Interviewer: An exposed tryptophan near the target's tail is the most distinctive feature of this site. The target is the helix-turn-helix type 11 domain-containing protein from Segatella copri, and the binder is a 91-residue minibinder.
Target sequence: MAINQLNKYVWLVETIHRAKKRGGITLKEIQSRWLDSDLSEGTELSRRTFINNIHSIEELFEINIECGSGYRYNIEYGDCFEEGSTRSWCSR
Starting binder sequence: QKPLEAVQIAVLFYIESAPRGESGEVDRLKALVADDEPGLERALSSFQPYVDFEIRRFGLDPNSPRVRIFRALVYRAFRRLLRRIRELRQQ

Computed backbone of the complex, before any changes:
Amino acid sequence: MAINQLNKYVWLVETIHRAKKRGGITLKEIQSRWLDSDLSEGTELSRRTFINNIHSIEELFEINIECGSGYRYNIEYGDCFEEGSTRSWCSR
Amino acid sequence: QKPLEAVQIAVLFYIESAPRGESGEVDRLKALVADDEPGLERALSSFQPYVDFEIRRFGLDPNSPRVRIFRALVYRAFRRLLRRIRELRQQ
């Protein structure tokens, strides 16, 4: 896996994770935040690239990213997401 | 961010050495996960302190959301790699 791709996956997961309290995040919101981020370097995140990234993330990291009500993406963690020292994340 | 990229490079080098045949460490990890779950747990227990050392070495805040997610994702990717190695050896 290339270094730039891991950066993008981390950014996507964080962006979706931070939206959990708001019931998830839409693709349009993700695309807007992407363009505002330094990682984009001004390059748009197409729907096709986003879907491919989500599928790769689900497979590589064994997490579930679901699109629910209002076309909002959310992460369902199948086990404790953070294993090791910080258990507060798992309790939420 | 440049410090996180440095950590990513160090961790990816550790993980990806096997495809290039450049590291006996990957061969050692394969031996650890050969036939049982305790071997997998030992390999995972060796990996996390290394990731944490690299995070600290490059001055990243271990409690930042980005770093915590990075740490969790790398752990999961490594766990998946080890399970795939074990599955292939059992065929």
What surrounds that tryptophan?

Designer: It is W89, in a loop beside F81 and the acidic E82 and E83. Further along lie a greasy helix face (I3, L6, V10, V13), with E14 at its edge, and a patch around F61 and E62. The binder covers all this mainly with helix 4, helped by helix 1. Every structure and every ranking here comes from computation; no experiment has tested them.

Interviewer: The first candidate is Y75→K/R79→L, both in helix 4. What do the old residues do?

Designer: Y75 just grazes E83, while R79 forms salt bridges with E62 and E83. The candidate ranks far lower than the starting design, which stays the current lead. K75 only brushes S85, and L79 holds nothing steadily. Leucine has no charge to offer those acids, which probably contributes.

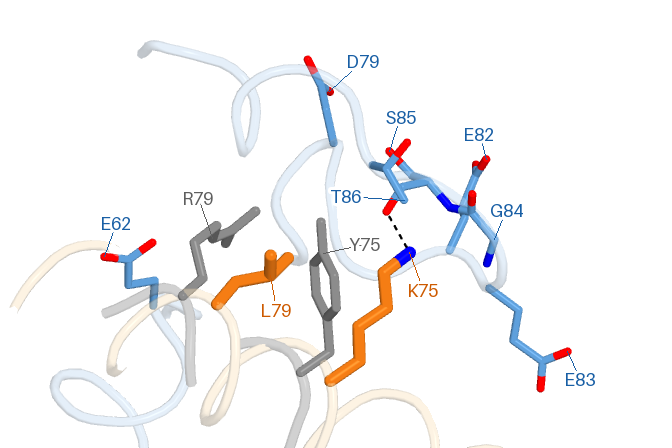
Close-up of Y75→K/R79→L, with the old side chains in gray, the new ones in orange and target residues including E62, E83 and S85 in blue. The close-ups each come from a single predicted structure, whose polar contacts are dashed; the discussion ignores those that don't recur across predictions.

Interviewer: Next is Q1→S/I9→R. Q1 is in the leading loop and touches nothing steadily; I9, in helix 1, packs against the target's I3. What happens?

Designer: This candidate ranks higher and becomes the current lead, so S1 and R9 carry forward. S1 still makes no steady contact, and R9 only skims I3. The contacts don't explain the gain, and the two mutations aren't separated.

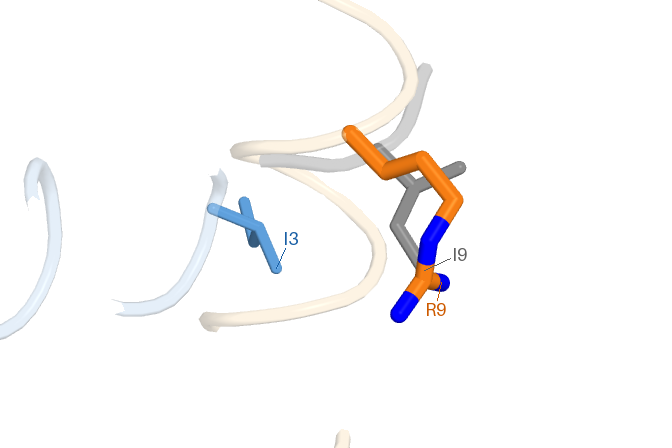
Close-up of I9→R beside the target's I3.

Interviewer: Now Q48→L/I69→L. What is at stake?

Designer: Q48, in helix 3, has no steady contact. I69, in helix 4, packs against V13, E14, H17 and W89. The pair is predicted to bind more weakly, so the lead is unchanged. L48 grazes G84. L69 keeps V13 and E14 and meets F81, but gives up H17 and W89, and the binder's R66 and F70 both lose V10. Leucine is as greasy as isoleucine but branches differently, so shape may matter here.

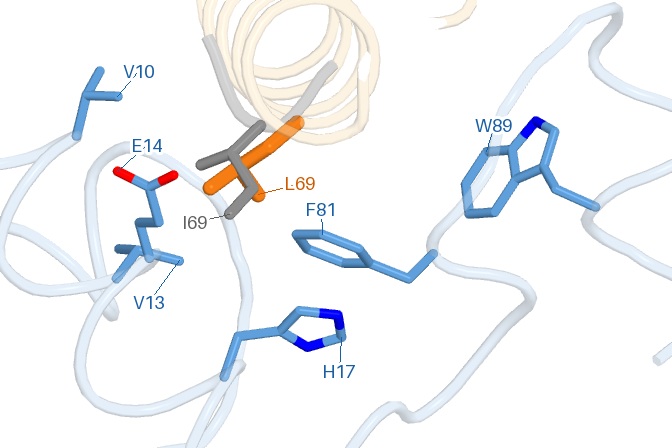
Close-up of I69→L among target residues V13, E14, H17, F81 and W89.

Interviewer: The same position changes again in I69→T/A72→F/Y75→R, all in helix 4. In the current lead, I69 has the contacts you just listed, A72 packs on F81, and Y75 touches nothing steadily.

Designer: The ranking drops a long way, and the lead stands. T69 reaches V10, V13, E14 and W89; F72 packs on I63, Y77 and W89; R75 grazes E83. Elsewhere, R68 loses its salt bridge with E82, and R76 loses both its salt bridge with D79 and its packing on F81. Those lost charge pairs may account for part of the drop, but no single mutation can be blamed.

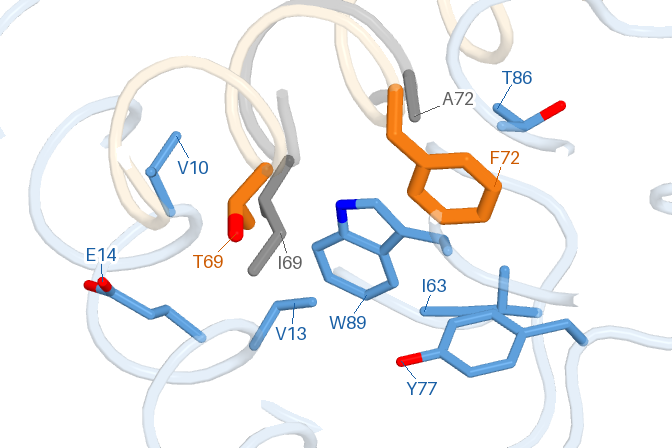
Close-up of I69→T and A72→F, with target residues including V13, I63, Y77 and W89.

Interviewer: Then Q8→M/A10→S/L40→I. Q8, in helix 1, packs on I3, L6 and N7. Do the other two touch the target?

Designer: Neither A10, in helix 1, nor L40, in helix 3, has a steady contact, and their replacements don't either. The trio is predicted to bind more tightly and becomes the current lead, keeping all three mutations alongside S1 and R9. M8 holds Q8's contacts and adds V10. Q48 and V51 now pack on W89, and R68's side chain hydrogen-bonds to the backbone of F81. In exchange, the salt bridges R68–E82 and R76–D79 go, as does I69's contact with W89. Methionine's greasier side chain plausibly suits this groove better than glutamine's.

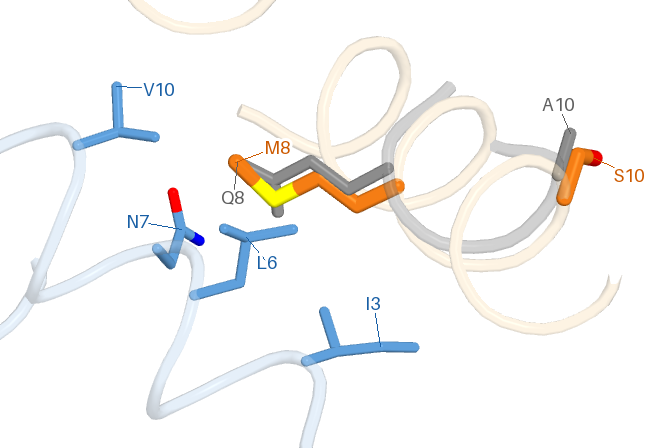
Close-up of Q8→M and A10→S near target residues I3, L6, N7 and V10.

Interviewer: With that lead, what about I69→M/A72→V/R76→D?

Designer: I69 now packs on V13, E14, H17 and F81, and A72 on F81, W89 and C90. R76 is busier: its side chain hydrogen-bonds to the backbone of F61, E62, C90 and R92, and packs on F61 and I63. The candidate ranks far lower and is dropped. The model finds no trustworthy pose, so there are no new contacts to read. Aspartate reverses arginine's charge close to the acidic E62, a likely problem.

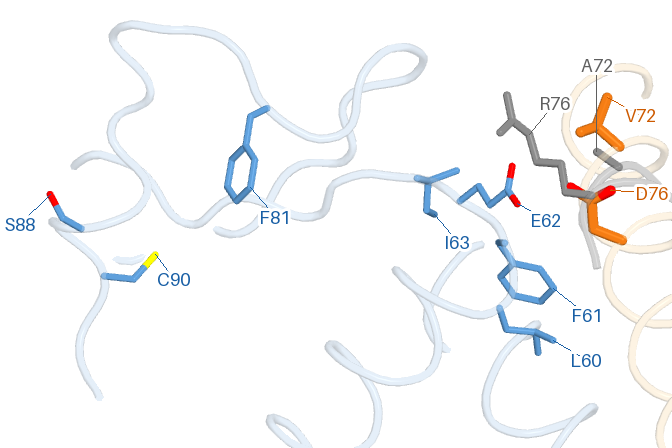
Close-up of R76→D and A72→V around target residues F61, E62, F81 and C90.

Interviewer: V26→A/A72→F/Y75→R brings back two earlier mutations. V26, in helix 2, has no steady contact, and Y75 now packs on W89 and S91. Does the new background matter?

Designer: This one ranks level with the current lead, which is kept. F72 packs on Y77 and F81, while A26 and R75 hold nothing steadily. F70 gains L6 and R76 regains its salt bridge with D79, but Q48 and V51 leave W89, and R68 loses its bond to F81's backbone. Gains and losses may roughly cancel. So A72→F/Y75→R isn't ruinous here, though with I69→T, on an earlier lead, it came with a large drop.

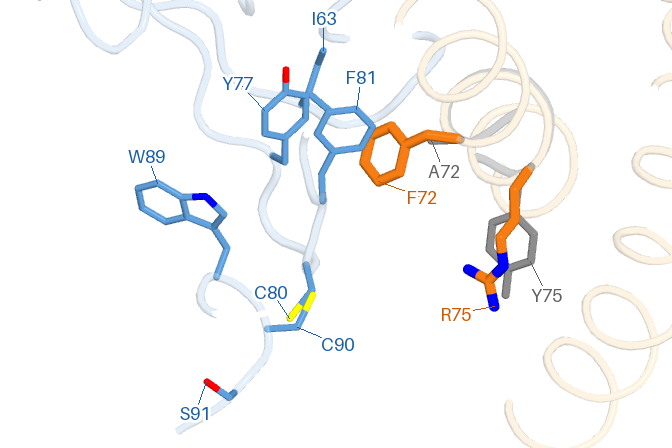
Close-up of A72→F and Y75→R with target residues Y77, F81, W89 and S91.

Interviewer: Next, E5→T/M8→I/R71→M. E5, in helix 1, packs on I3 and hydrogen-bonds to N7; M8 covers I3, L6, N7 and V10; R71, in helix 4, hydrogen-bonds to S88 and packs on W89.

Designer: It ranks lower, and the lead holds. Each position gives something up: T5 keeps N7 but not I3, I8 no longer reaches V10, and M71 still packs on W89 without the bond to S88. That last loss makes sense, since methionine is a poor hydrogen-bonding partner, but the three effects can't be divided.

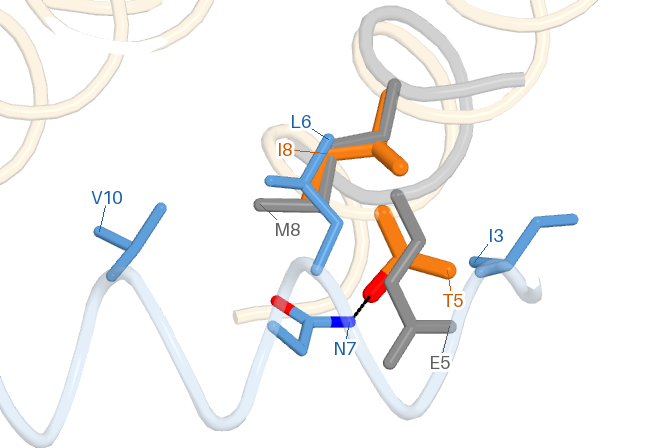
Close-up of M8→I and E5→T near target residues I3, L6, N7 and V10.

Interviewer: M8→V/R9→F stays in helix 1. R9 now packs on I3. Does a different pair of greasy residues work?

Designer: Not according to the prediction: binding comes out much weaker, and the lead remains. Neither V8 nor F9 keeps a steady contact. The whole pose shifts, with E5 and L12 losing I3 and R68 losing F81's backbone. Valine is shorter than methionine and may grip less well, but F9 could equally be involved.

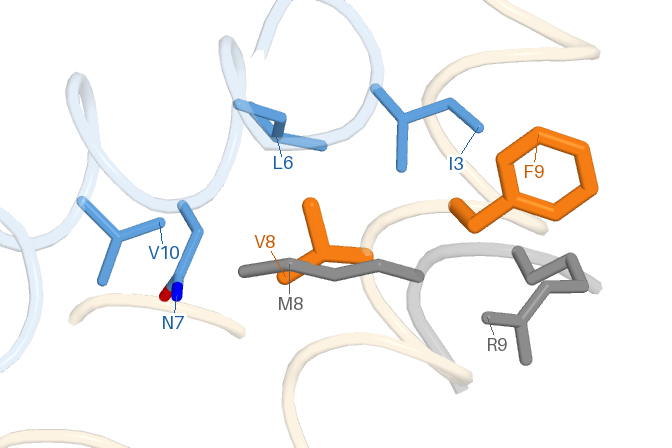
Close-up of M8→V and R9→F beside target residues I3, L6, N7 and V10.

Interviewer: What of E5→D/V74→N/R76→Y? V74, in helix 4, only grazes L6; E5 and R76 keep the roles you describe.

Designer: The candidate falls far below the current lead, which stays. With no dependable pose, the new contacts are unknown. Tyrosine lacks arginine's positive charge and is unlikely to replace its many hydrogen bonds, though E5→D and V74→N remain possible contributors.

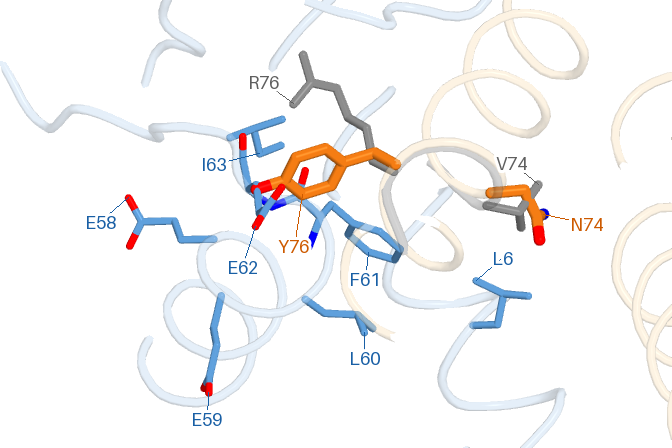
Close-up of R76→Y and V74→N, laid onto the earlier design's pose, with target residues L6, F61, E62 and I63.

Interviewer: M8→F/R76→V/A77→Y adds bulk at two places. A77, in helix 4, packs on L60 and F61. Is there room?

Designer: The trio is predicted to bind more weakly, so the lead is unchanged. F8 packs on M1, I3 and L6; V76 on F61 and E62; the binder's Y77 on M1, L60 and F61. The pose shifts again: F70 gains L6, R71's side chain bonds to W89's backbone and A72 meets C80, but L12 leaves I3 and L6, and R68 loses F81's backbone. Valine's side chain can't form hydrogen bonds as R76 does, a probable part of the cost.

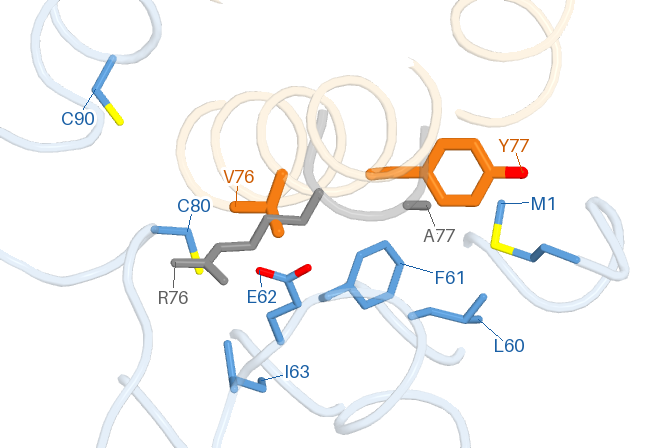
Close-up of R76→V and A77→Y with target residues M1, L60, F61 and E62.

Interviewer: Now L12→H/R66→S/F70→Y. What do those three hold?

Designer: L12, in helix 1, packs on I3 and L6. In helix 4, R66 packs on V10 and E14 and forms a salt bridge with E14, while F70 packs on V10. The ranking is far lower, and the lead stands. The pose is too uncertain to read. Serine has no charge to pair with E14, which may hurt, but nothing isolates it from the other two.

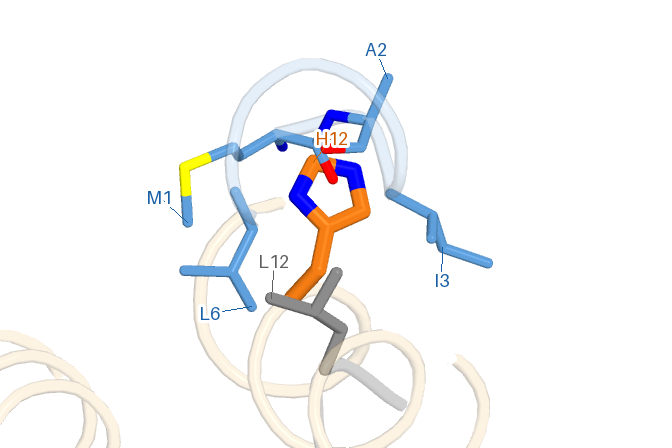
Close-up of L12→H, laid onto the earlier design's pose, near target residues M1, I3 and L6.

Interviewer: I69→K/R76→H/A77→F alters three helix 4 contacts at once: I69 on V13, E14, H17 and F81, R76 with its backbone bonds, and A77 on L60 and F61. The result?

Designer: Much weaker predicted binding, and no change of lead. Again no reliable pose emerges. K69 would place a charge where isoleucine sits against greasy V13 and F81, a poor match on general grounds.

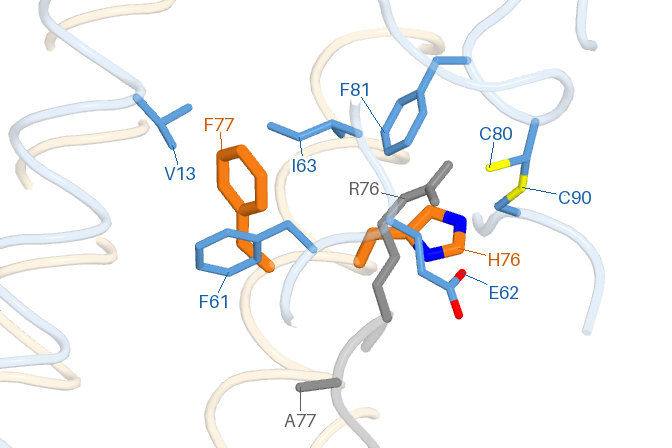
Close-up of R76→H and A77→F with target residues F61, E62, F81 and C90.

Interviewer: And E16→L/Q48→W? E16, in helix 1, grazes M1, while Q48 packs on W89. Does tryptophan pair well with tryptophan?

Designer: The candidate ranks far lower, so the lead stays. W48 packs on G84 rather than W89, and L16 touches nothing steadily. R68 and I69 move onto W89, and R68 regains its salt bridge with E82, but it loses F81's backbone and E83, and V51 loses W89. The bulky side chain may disturb its neighbours.

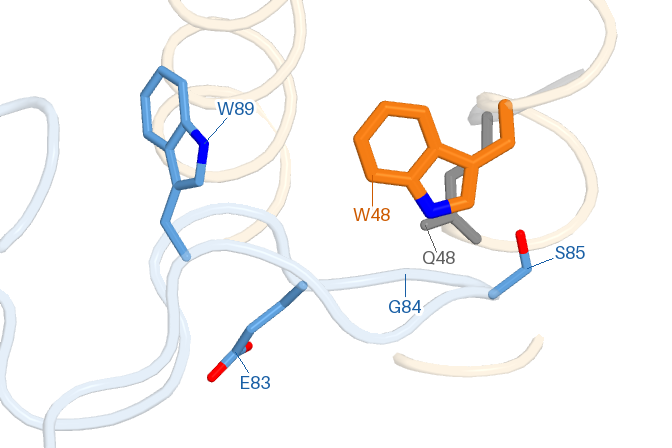
Close-up of Q48→W near target residues E83, G84, S85 and W89.

Interviewer: M8→V/L12→G returns to helix 1, where M8 packs on I3, L6, N7 and V10, and L12 on I3 and L6.

Designer: It drops far down the ranking and is not adopted. V8 keeps everything except V10, whereas G12 contacts nothing. E5 loses both I3 and N7, and R66 loses V10. Glycine has no side chain to pack with, a likely cause of much of the loss.

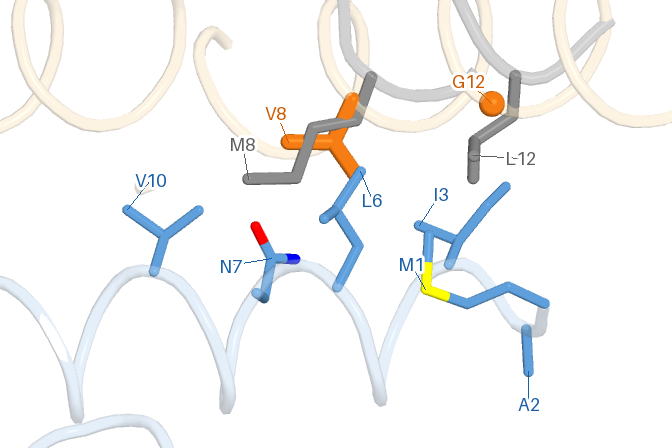
Close-up of M8→V and L12→G with target residues I3, L6, N7 and V10.

Interviewer: R68→K/F70→I keeps the charge at 68. R68's side chain hydrogen-bonds to the backbone of F81 and E82 and packs on E83; F70 packs on V10. Is charge enough?

Designer: Apparently not: predicted binding is much weaker, and the lead is retained. I70 still packs on V10, but K68 holds nothing steadily. The pose shifts, M8 loses I3 and N7, and R66 loses V10. Lysine's smaller charged end can make fewer hydrogen bonds than arginine's, a plausible reason.

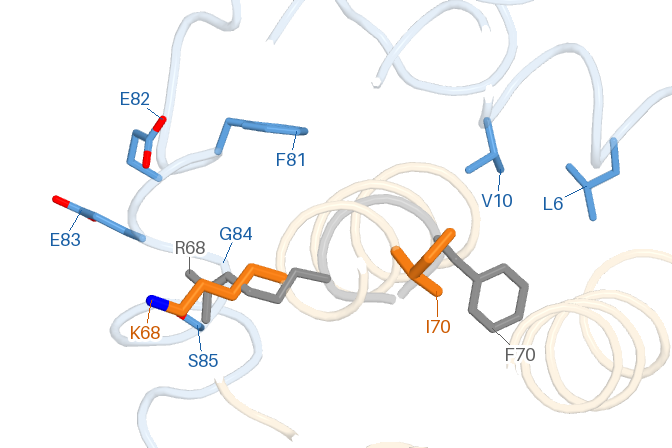
Close-up of R68→K and F70→I with target residues V10, F81, E82 and E83.

Interviewer: So which design finishes on top?

Designer: The one carrying Q1→S, Q8→M, I9→R, A10→S and L40→I. It ranks far higher than the starting design, and its interface is modelled with confidence, though whether it truly binds is unknown.
Final binder sequence: SKPLEAVMRSVLFYIESAPRGESGEVDRLKALVADDEPGIERALSSFQPYVDFEIRRFGLDPNSPRVRIFRALVYRAFRRLLRRIRELRQQ

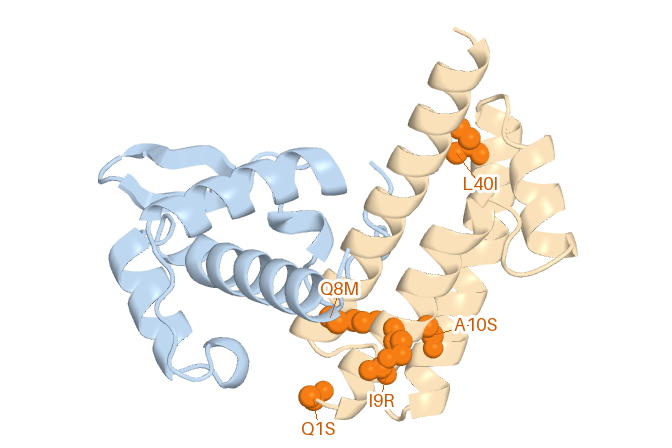
The whole final complex, with the target in pale blue, the binder in pale orange and the side chains that differ from the start as orange spheres.

Interviewer: What does this target want from a binder?

Designer: The predictions favor a helix 4 rich in arginine. R66 pairs with E14, R68 and R76 hold backbone around F81 and F61, and R79 pairs with E62. Every candidate that replaces one of these ranks lower, always with other mutations alongside. R80 and R83 also pair with acids, E59 and E62, but remain untested.

Between the arginines, position 69 favors isoleucine against V13 and F81: leucine, threonine, methionine and lysine all appear in lower-ranked candidates. A77 seems best left small, though its larger versions always come with a change at R76. Position 72 is less strict, since phenylalanine there appears once in a candidate that ranks level.

In helix 1, the favored choices are methionine at 8 and leucine at 12, both greasy, against I3 and L6. Arginine at 9 comes with a gain the contacts don't explain. Near W89, Q48 looks better kept than swapped for leucine or tryptophan.

What to avoid, then, is removing arginines that meet acids or backbone, putting charge at 69, or emptying position 12. Most mutations are tested in groups, so these are leanings, not proofs.